Reading an antibody interface on a peroxiredoxin, one substitution at a time

How does an antibody hold a patch that is greasy and charged at once? The site here sets prolines and tryptophans, which favor nonpolar partners, beside a lysine and an aspartate, which favor polar or oppositely charged ones. A side chain that suits one neighbor may fail the next.

The target is a peroxiredoxin from Gammaproteobacteria, possibly one domain of it; peroxiredoxins are enzymes that use a reactive cysteine to break down peroxides. The structures and the effects on binding described here all come from computer prediction, and none was measured at the bench. The binder is an antibody Fv. H: marks its heavy chain and L: its light chain, each numbered sequentially from its first residue; residues without a prefix belong to the target.

Target sequence: MSTTNGNRYLFVITSFDREPDRTAAPLVLANNALAAGADVLVWLTHDGVELVRNEAVAAVKPPSFPSFGELLENYRSNGGRIGVCPPCGKSHGLTDADLSANATWMGAQALLAEMEGRQSLSF
Starting binder, the first reference: VH: EVQLLESGGGLVQPGGSLRLSCAVSGITLSNYDMNWVRQAPGKGLEWIGIIYSNGKTDYATWAKGRFTISRDNSKNTVYLQMNSLRAEDTAVYYCARDDLYNLSFANFDLWGQGTLVTVSS VL: DIQMTQSPSSVSASVGDRVTITCQSSPSISSYFVSWYQQKPGKAPKLLIYEAKYLASGVPSRFSGSGSGTDFTLTISSLQPEDFATYYCGGYTISSNVLTFGGGTKVEIK

Co-folded model of the target and the binder:
Amino acid sequence: MSTTNGNRYLFVITSFDREPDRTAAPLVLANNALAAGADVLVWLTHDGVELVRNEAVAAVKPPSFPSFGELLENYRSNGGRIGVCPPCGKSHGLTDADLSANATWMGAQALLAEMEGRQSLSF
Amino acid sequence: EVQLLESGGGLVQPGGSLRLSCAVSGITLSNYDMNWVRQAPGKGLEWIGIIYSNGKTDYATWAKGRFTISRDNSKNTVYLQMNSLRAEDTAVYYCARDDLYNLSFANFDLWGQGTLVTVSS
Amino acid sequence: DIQMTQSPSSVSASVGDRVTITCQSSPSISSYFVSWYQQKPGKAPKLLIYEAKYLASGVPSRFSGSGSGTDFTLTISSLQPEDFATYYCGGYTISSNVLTFGGGTKVEIK
Repeated sequence: MSTTNGNRYLFVITSFDREPDRTAAPLVLANNALAAGADVLVWLTHDGVELVRNEAVAAVKPPSFPSFGELLENYRSNGGRIGVCPPCGKSHGLTDADLSANATWMGAQALLAEMEGRQSLSF
Repeated sequence: EVQLLESGGGLVQPGGSLRLSCAVSGITLSNYDMNWVRQAPGKGLEWIGIIYSNGKTDYATWAKGRFTISRDNSKNTVYLQMNSLRAEDTAVYYCARDDLYNLSFANFDLWGQGTLVTVSS
Repeated sequence: DIQMTQSPSSVSASVGDRVTITCQSSPSISSYFVSWYQQKPGKAPKLLIYEAKYLASGVPSRFSGSGSGTDFTLTISSLQPEDFATYYCGGYTISSNVLTFGGGTKVEIK
């Protein structure tokens, strides 16, 4: 059962490690929403696209939050989905190899289709 | 009205060089990524390369080293420098704009009319 | 570089017919990077479909696209006189930053 509580969320993350709590908070919320049985999409844009780089996330541990690596691994292992802004990813030097199995390139039309029936929070 | 207009085509001998221009009107070139595509007579489309808005470039493997794309934003113009030309480079050369408004790229929503380059031995 | 193998190379059809054109990539590519173009004789190509399935601005709804992985399809549901043209698929990957076109499919009046 993929949508056990009926809630559907979108978390837009725009930052990486310049303001690490701005990035960590939506990752914590996304994990908690998954644990509650919601359908969750995290969409990465701007500097947030750096979250798909495994080495980069392993190094970031904000005070009073789990590390980015820990948050992202828990998210992936519990079936969380990631969409990546393609022009932002390209400008940051991302390649297809950086995208884990739970991540896909997701431009405007795909994102707008996913937004139907979702509550959205942007960070 | 937005237009792309290629020029500079013509007859050139093998081993020669030629510079093509793509004059852009109706938009500010510095906001866009621009591509060159060619089509030999009676044949299909072949991508040459791209120049990004920040001036970086990428090329098809076969074009690297012989073809160079540049831009002059003050003249609203993109260039294709072709060196060491061969008979197989005979084609119509198009410039094309990448569509950026869909958070996407590699989708060419605007093309010029093309300019013919003939490499004749 | 990726390969885009387009078939058929030509199709002869009547006005009103359903026409299907296929494009096969090697290796598999994201449908996000698949596009379709129409080209009439003596003219530049025109974008029809982007991201495998979305219509470009001004393209009639009789055109549709589908597919994922290695197999992609352009369909014209009811062929019109203005649809006689050559059609090309395009495939791109971020890893190589190379765009590859298929060999083209000429749609001719029967």

Q: The first trial makes H:Y52->M/L:T93->S. One substitution swaps an aromatic ring in CDR-H2 for a flexible thioether; the other trims a methyl group in CDR-L3. How does the pair rank against the start?

A: It ranks level in predicted affinity, so the reference stays as it was. Neither the start nor the variant settles into a clear modelled pose, so no contacts can be compared and the result has no structural explanation.

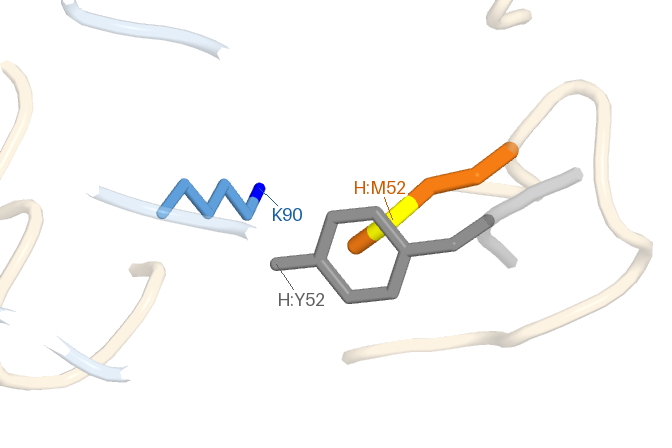
Close-up of H:Y52->M, with the old side chain gray, the new one orange and target residue K90 blue. These views use one predicted model apiece and draw its polar contacts as dashes; the discussion ignores those that don't recur across predictions.

Q: From the same start, the next trial makes L:E51->D/L:S95->N. The first shortens an acid in CDR-L2; the second puts an amide in place of a small hydroxyl in CDR-L3. What follows?

A: Predicted affinity increases, and both substitutions are carried forward. A clear pose now appears. In it L:N95 lies against D96 and its side chain hydrogen-bonds to the backbone of D96, while L:D51 has no lasting contact with the target. The amide's bonding ability is a likely contributor, but the two changes came together and the old contacts are unknown.

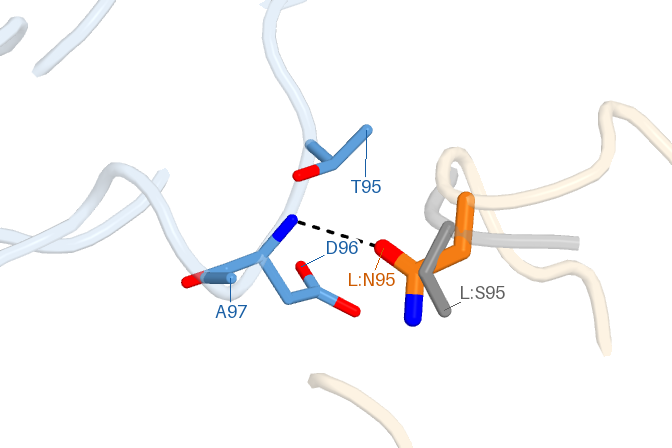
Close-up of L:S95->N, with target residues T95, D96 and A97.

Q: With L:D51 and L:N95 in the reference, a single substitution follows in CDR-H3: H:L100->P. What does a rigid ring do here in place of a flexible aliphatic chain?

A: The variant ranks better in predicted affinity and becomes the reference. Neither H:L100 nor H:P100 keeps a lasting contact with the target, so contacts do not explain the gain. Proline restricts the backbone, and a steadier loop is one possible reason.

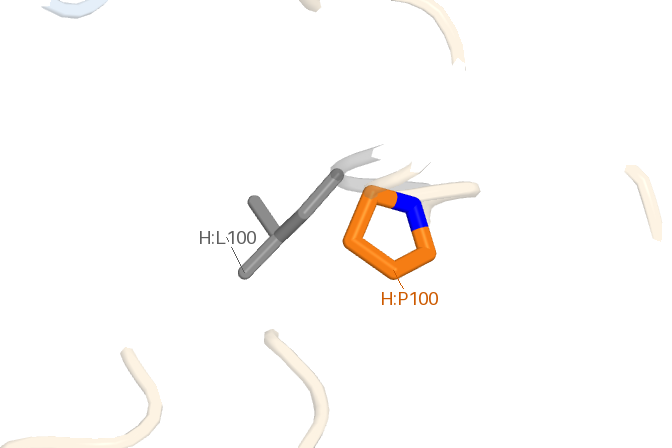
Close-up of H:L100->P, where no target residue is close enough to be drawn.

Q: Onto that reference go H:F108->L/L:Y32->A. The first replaces an aromatic ring with an aliphatic chain late in CDR-H3; the second cuts a large tyrosine in CDR-L1 down to a methyl group. Does the ranking move?

A: Hardly: the predicted affinity is about the same, and the reference is kept. H:108 has no lasting target contact with either residue. L:Y32 rests on W105, and so does the much smaller L:A32, with L:S30 now touching W105 too. That added contact may offset the lost bulk.

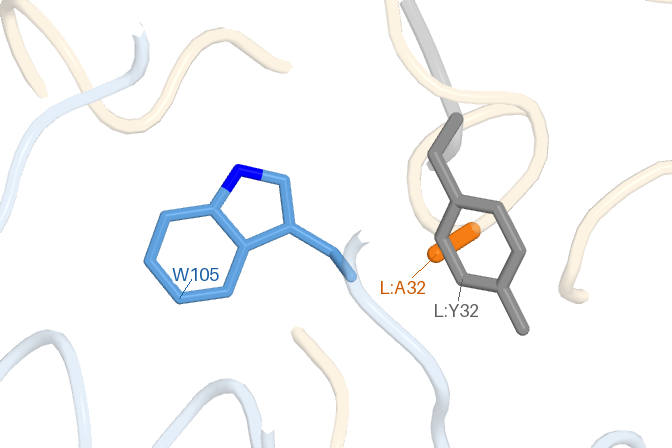
Close-up of L:Y32->A beside target residue W105, with the old binder laid onto the new pose.

Q: Next comes H:F105->V alone, in CDR-H3. Both side chains are nonpolar, but valine is much smaller. Is the trade worthwhile?

A: Not in this setting: the variant ranks lower in predicted affinity, and H:F105 stays in the reference. The phenylalanine lies against P86, P87 and K90; valine still meets both prolines but loses K90. Its smaller size probably accounts for the lost contact, and perhaps for the drop.

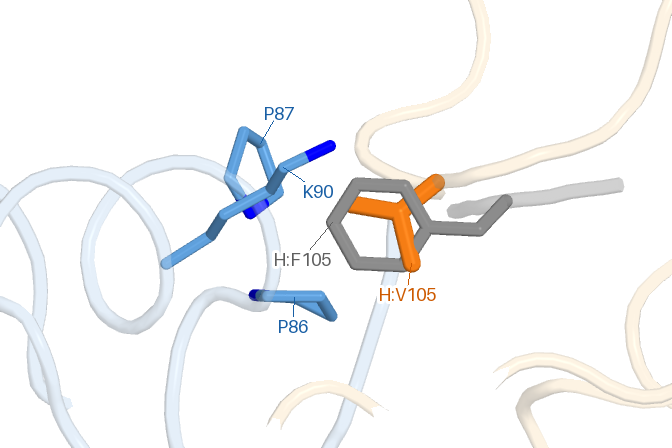
Close-up of H:F105->V, with target residues P86, P87 and K90.

Q: The same heavy-chain position is tried again, with a partner in CDR-L3: H:F105->N/L:N97->D. One substitution makes a nonpolar side chain polar, and the other turns a neutral amide into an acid. How does the pair rank?

A: Far worse in predicted affinity, so the reference is unchanged. In it, H:F105 covers P86, P87 and K90, and L:N97 hydrogen-bonds to K90. The variant has no clear modelled pose, so the new contacts cannot be read. A polar side chain facing prolines is a plausible cause, yet the trial cannot separate it from L:N97->D.

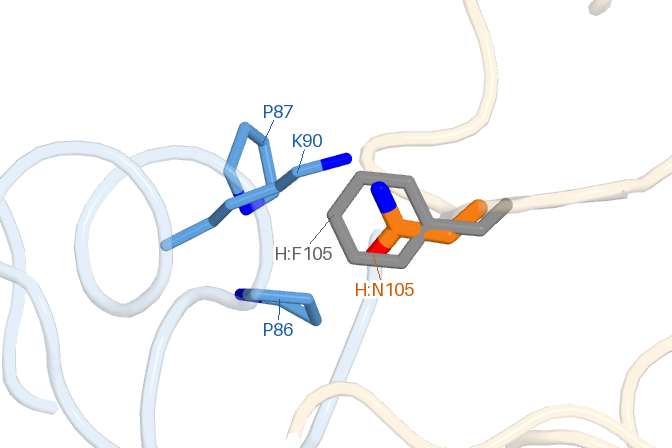
Close-up of H:F105->N, with target residues P86, P87 and K90.

Q: Now two light-chain aromatics change at once, L:F33->Y/L:Y92->G. CDR-L1 gains a hydroxyl on its ring, while CDR-L3 loses a whole side chain. What is the effect?

A: Predicted affinity decreases sharply, and neither substitution is kept. In the reference, L:F33 rests on P86 and W105, and L:Y92 hydrogen-bonds to K90. The variant's pose is unclear. Glycine has no side chain with which to replace the tyrosine's bond, which may matter, though the share of each change is unknown.

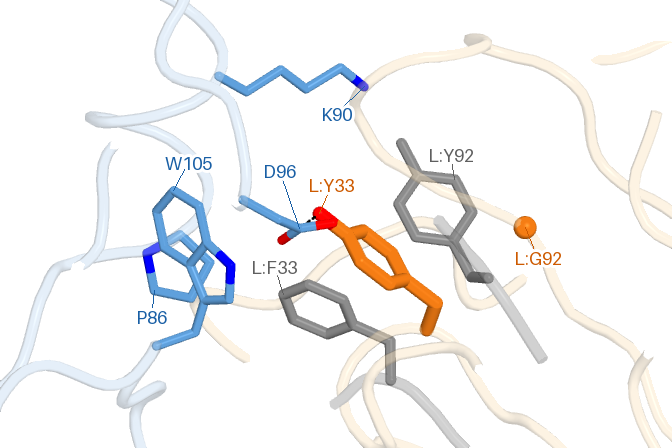
Close-up of L:F33->Y and L:Y92->G, with target residues P86, K90, D96 and W105.

Q: Next, L:F33->M/L:Y54->S replaces a ring in CDR-L1 with a flexible chain and a ring in CDR-L2 with a small hydroxyl. Can the light chain do without both?

A: The model suggests not: the pair ranks far lower in predicted affinity, and the reference holds. Before the change, L:F33 lies on P86 and W105, and L:Y54 on Q109 and A110. Afterward no reliable pose remains. Losing two aromatic surfaces together is a likely reason, with no way to divide the blame.

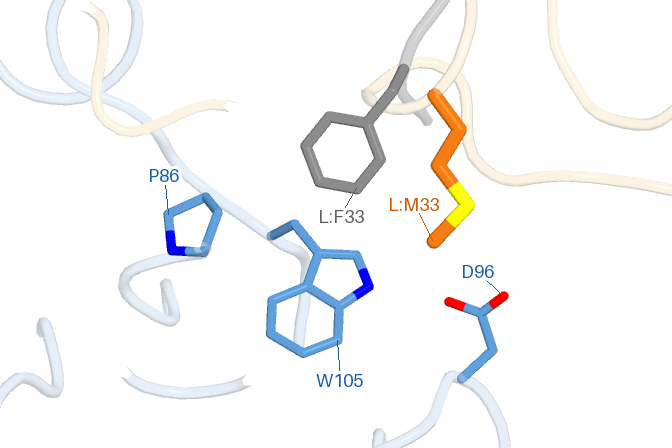
Close-up of L:F33->M, with target residues P86, D96 and W105.

Q: Two substitutions seen earlier now meet for the first time: H:F105->V/L:Y32->A. Do their effects simply add?

A: They do not: the combination ranks better in predicted affinity, and both are carried forward. H:V105 touches P86 and P87 but not K90, and L:A32 still rests on W105. L:Y92 exchanges its hydrogen bond to K90 for packing against that lysine, while L:F33 lets go of P86 and L:Y54 of A110. The listed contacts do not explain the gain; perhaps two smaller side chains let the chains settle together differently.

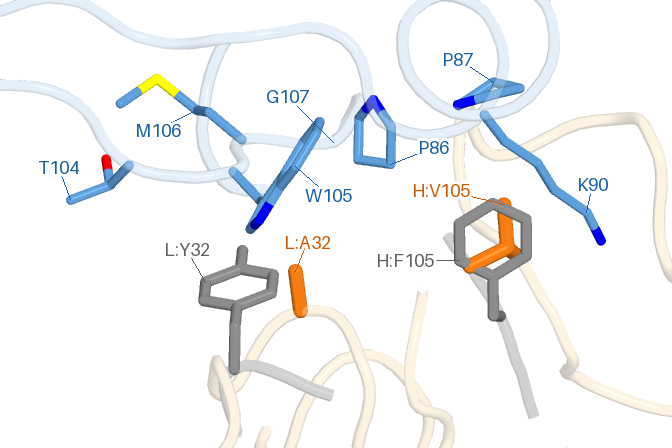
Close-up of H:F105->V and L:Y32->A, with target residues including P86, P87, K90 and W105.

Q: On this new reference, two CDR-H3 positions become leucine: H:N102->L/H:F108->L. One loses an amide, the other a ring. Where does the variant rank?

A: It ranks worse in predicted affinity, so the reference stands. The backbone of H:102 keeps its hydrogen bond with the backbone of A108, and H:108 has no lasting contact before or after. L:Y54 regains A110 and L:Y92 its bond to K90, but H:L103 no longer lies against P87. That lost nonpolar contact may contribute; neither substitution can be singled out.

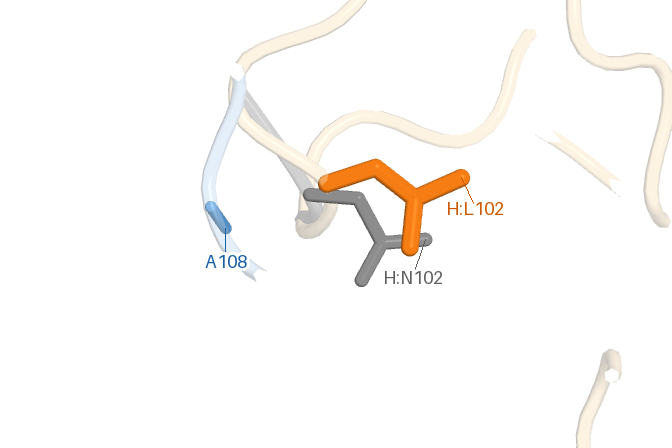
Close-up of H:N102->L, with target residue A108.

Q: In CDR-L3, L:Y92->N/L:I94->F removes one aromatic ring and adds another two positions along. Does the exchange balance?

A: No: predicted affinity falls by a large margin, and the reference is kept. L:Y92 rests on K90, whereas L:N92 finds no lasting contact. L:I94 touches K90, T95 and W105; L:F94 gives up T95 and gains P86. L:Y54 also meets A110, and L:T93 hydrogen-bonds to D96. Losing the tyrosine's broad surface at K90 may outweigh these gains, though the larger L:F94 could share the cost.

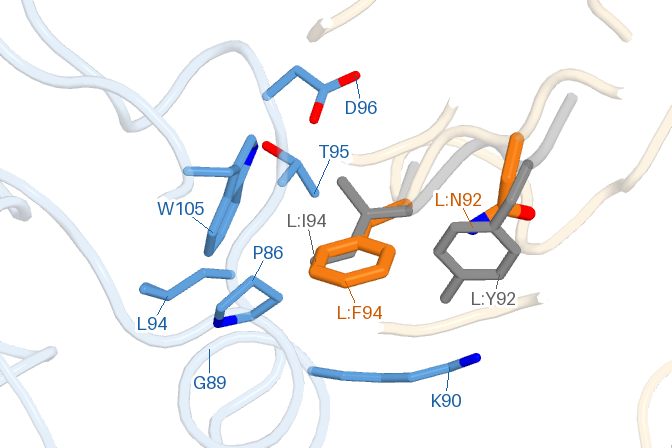
Close-up of L:I94->F and L:Y92->N, with target residues including P86, K90, T95, D96 and W105.

Q: L:F33->Y returns with a different partner, L:Y54->K, which puts a positive charge in CDR-L2 where a ring had been. How does this version rank?

A: Far worse in predicted affinity, and nothing is carried forward. In the reference, L:F33 lies on W105 and L:Y54 on Q109. Neither new contact can be read, because the pose is no longer clear. A charged, flexible lysine is a poor substitute for an aromatic surface, which may be part of the reason; the added hydroxyl at L:33 may be another.

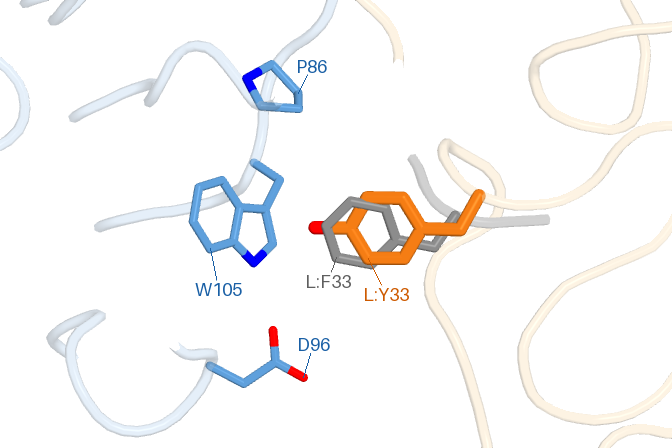
Close-up of L:F33->Y, with target residues P86, D96 and W105.

Q: What if L:33 receives a larger ring instead? The trial is H:N102->G/L:F33->W, which also strips the side chain from a CDR-H3 residue.

A: The variant ranks lower in predicted affinity, though it keeps a clear pose, and the reference remains. L:W33 covers P86 and W105 and hydrogen-bonds to D96, more than L:F33 does with W105 alone. H:G102 retains the backbone bond with A108. H:V105 also reaches K90, L:Y54 A110 and L:I94 D96. With so much gained, the contacts do not explain the drop.

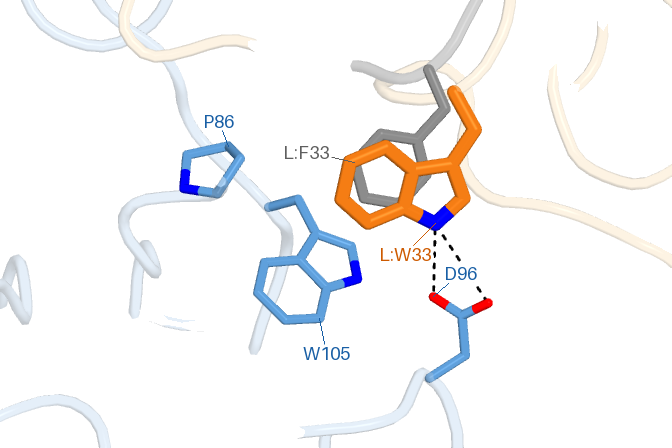
Close-up of L:F33->W, with target residues P86, D96 and W105.

Q: H:S104->L/L:N95->Q puts a nonpolar chain into CDR-H3 and lengthens the CDR-L3 amide by one carbon. Does the same chemical group work from a longer arm?

A: The pair ranks worse in predicted affinity, and L:N95 stays. That asparagine's side chain hydrogen-bonds to the backbone of D96, and the residue also bonds to D96 itself and lies against it. L:Q95 rests only on T95. H:S104 has a slight touch on P87, while H:L104 covers P86 and G107. Elsewhere, L:F33 gains P86, H:V105 loses P86, L:I94 loses T95, and L:Y92 trades packing on K90 for a hydrogen bond. The missing D96 bonds are a likely cause, with H:S104->L not excluded.

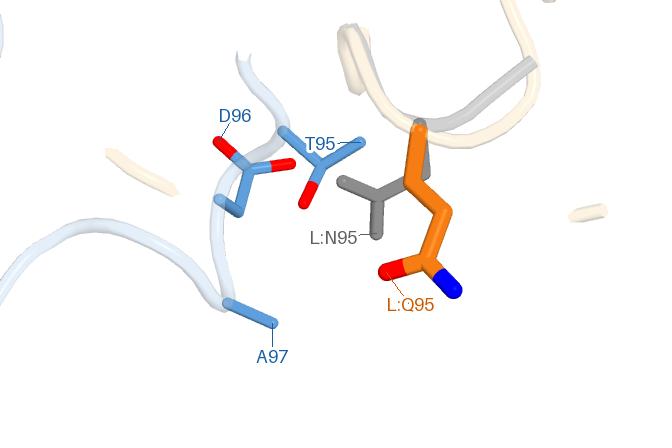
Close-up of L:N95->Q, with target residues T95, D96 and A97.

Q: Next is H:N102->W/L:Y50->L, a large ring in CDR-H3 together with the loss of one from the light-chain framework. Which way does the ranking go?

A: Neither way: predicted affinity is about level, and the reference does not change. H:W102 keeps the backbone bond with A108 and adds contact with Q109. L:Y50 had rested on Q109, and L:L50 has no lasting target contact. L:Y54 gains A110. The tryptophan's new surface may make up for the tyrosine's lost one.

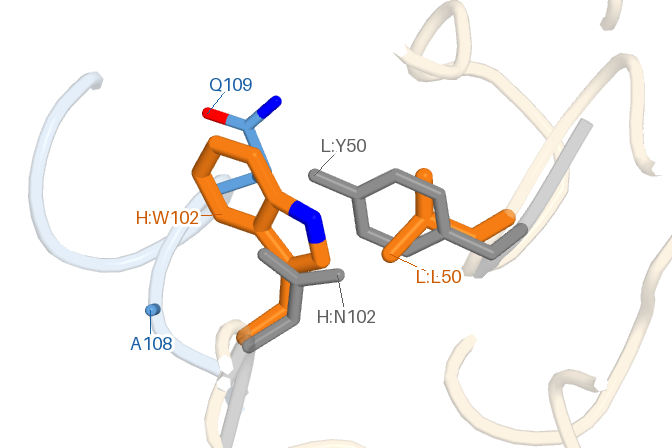
Close-up of H:N102->W and L:Y50->L, with target residues A108 and Q109.

Q: In H:L103->F/L:Y92->L, an aliphatic chain in CDR-H3 becomes a ring, and a ring in CDR-L3 becomes aliphatic. Can the two types trade places?

A: Predicted affinity drops steeply, and the reference is kept. H:L103 lies among W43, P87, G107 and A108, and L:Y92 rests on K90. The variant shows no dependable pose. Phenylalanine may be too bulky for leucine's place, and leucine lacks tyrosine's ring and hydroxyl, but the trial cannot say which matters more.

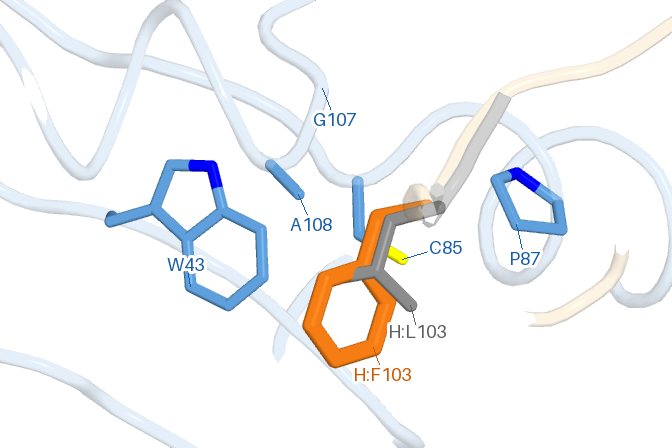
Close-up of H:L103->F, with target residues W43, C85, P87, G107 and A108.

Q: The next trial, H:D98->E/L:Y50->T, lengthens an acid in CDR-H3 by one carbon and puts a small polar residue at the framework position. What happens?

A: The variant ranks higher in predicted affinity, and both substitutions enter the reference. H:D98 has no lasting contact, whereas H:E98 just grazes K90, where opposite charges may help a little. L:T50 gives up the tyrosine's contact with Q109. H:L103 gains C85 and L:Y54 gains A110. The credit cannot be divided.

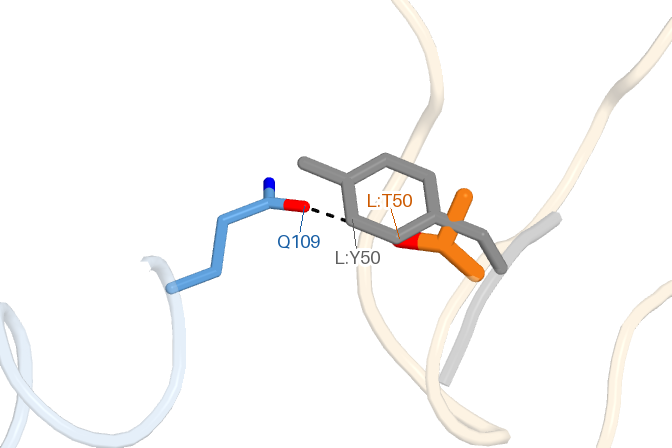
Close-up of L:Y50->T, with target residue Q109.

That was the last trial, and its variant is the overall best. It ranks far better than the start in predicted affinity and has a confident modelled interface. It carries H:D98->E/H:L100->P/H:F105->V and L:Y32->A/L:Y50->T/L:E51->D/L:S95->N.

Final binder: VH: EVQLLESGGGLVQPGGSLRLSCAVSGITLSNYDMNWVRQAPGKGLEWIGIIYSNGKTDYATWAKGRFTISRDNSKNTVYLQMNSLRAEDTAVYYCAREDPYNLSVANFDLWGQGTLVTVSS VL: DIQMTQSPSSVSASVGDRVTITCQSSPSISSAFVSWYQQKPGKAPKLLITDAKYLASGVPSRFSGSGSGTDFTLTISSLQPEDFATYYCGGYTINSNVLTFGGGTKVEIK

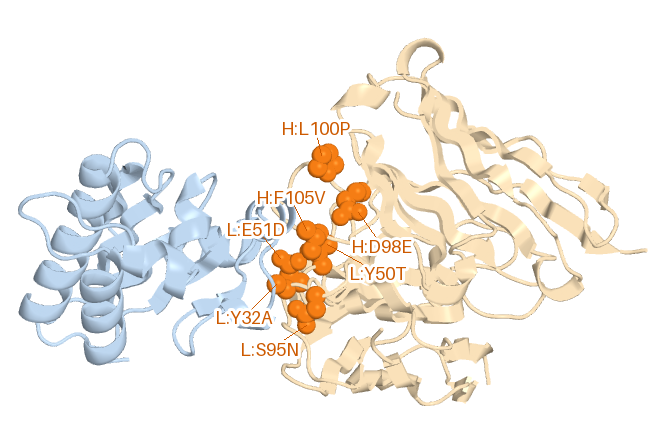
The whole final complex, with the target pale blue, the binder pale orange and the side chains that differ from the start shown as orange spheres.

What does this target want from a binder? The predictions favor a nonpolar core from CDR-H3. H:L103 sits among W43, C85, P87, G107 and A108, and H:V105 covers P86, P87 and K90. Position 105 should stay nonpolar: the polar asparagine fared far worse, though with a partner. Size there depends on context, since valine ranked lower alone but higher with L:Y32->A. H:N102 works through its backbone bond to A108, which survived every side chain tried.

From the light chain, the predictions favor aromatic rings: L:F33 on W105, L:Y54 on Q109 and A110, and L:Y92 on K90. Every replacement at these positions ranked lower, but always alongside another change, so the need for each ring is likely rather than proven. L:I94 adds nonpolar contact with K90, T95 and W105. At L:95, asparagine is favored for its bonds to D96; serine and the longer glutamine both ranked lower, again in paired trials.

K90 accepts both a ring and polar partners. In the final model H:Y52 packs on it and hydrogen-bonds to it, though that tyrosine was tested only before a clear pose existed. Bulk at L:32 and L:50 seems dispensable in the right company, and H:L100->P helped on its own without touching the target.

The predictions advise against putting polar groups opposite the prolines, stripping the light-chain rings, or moving the amide that meets D96. They also warn against counting contacts: L:F33->W with H:N102->G gained several and still ranked lower.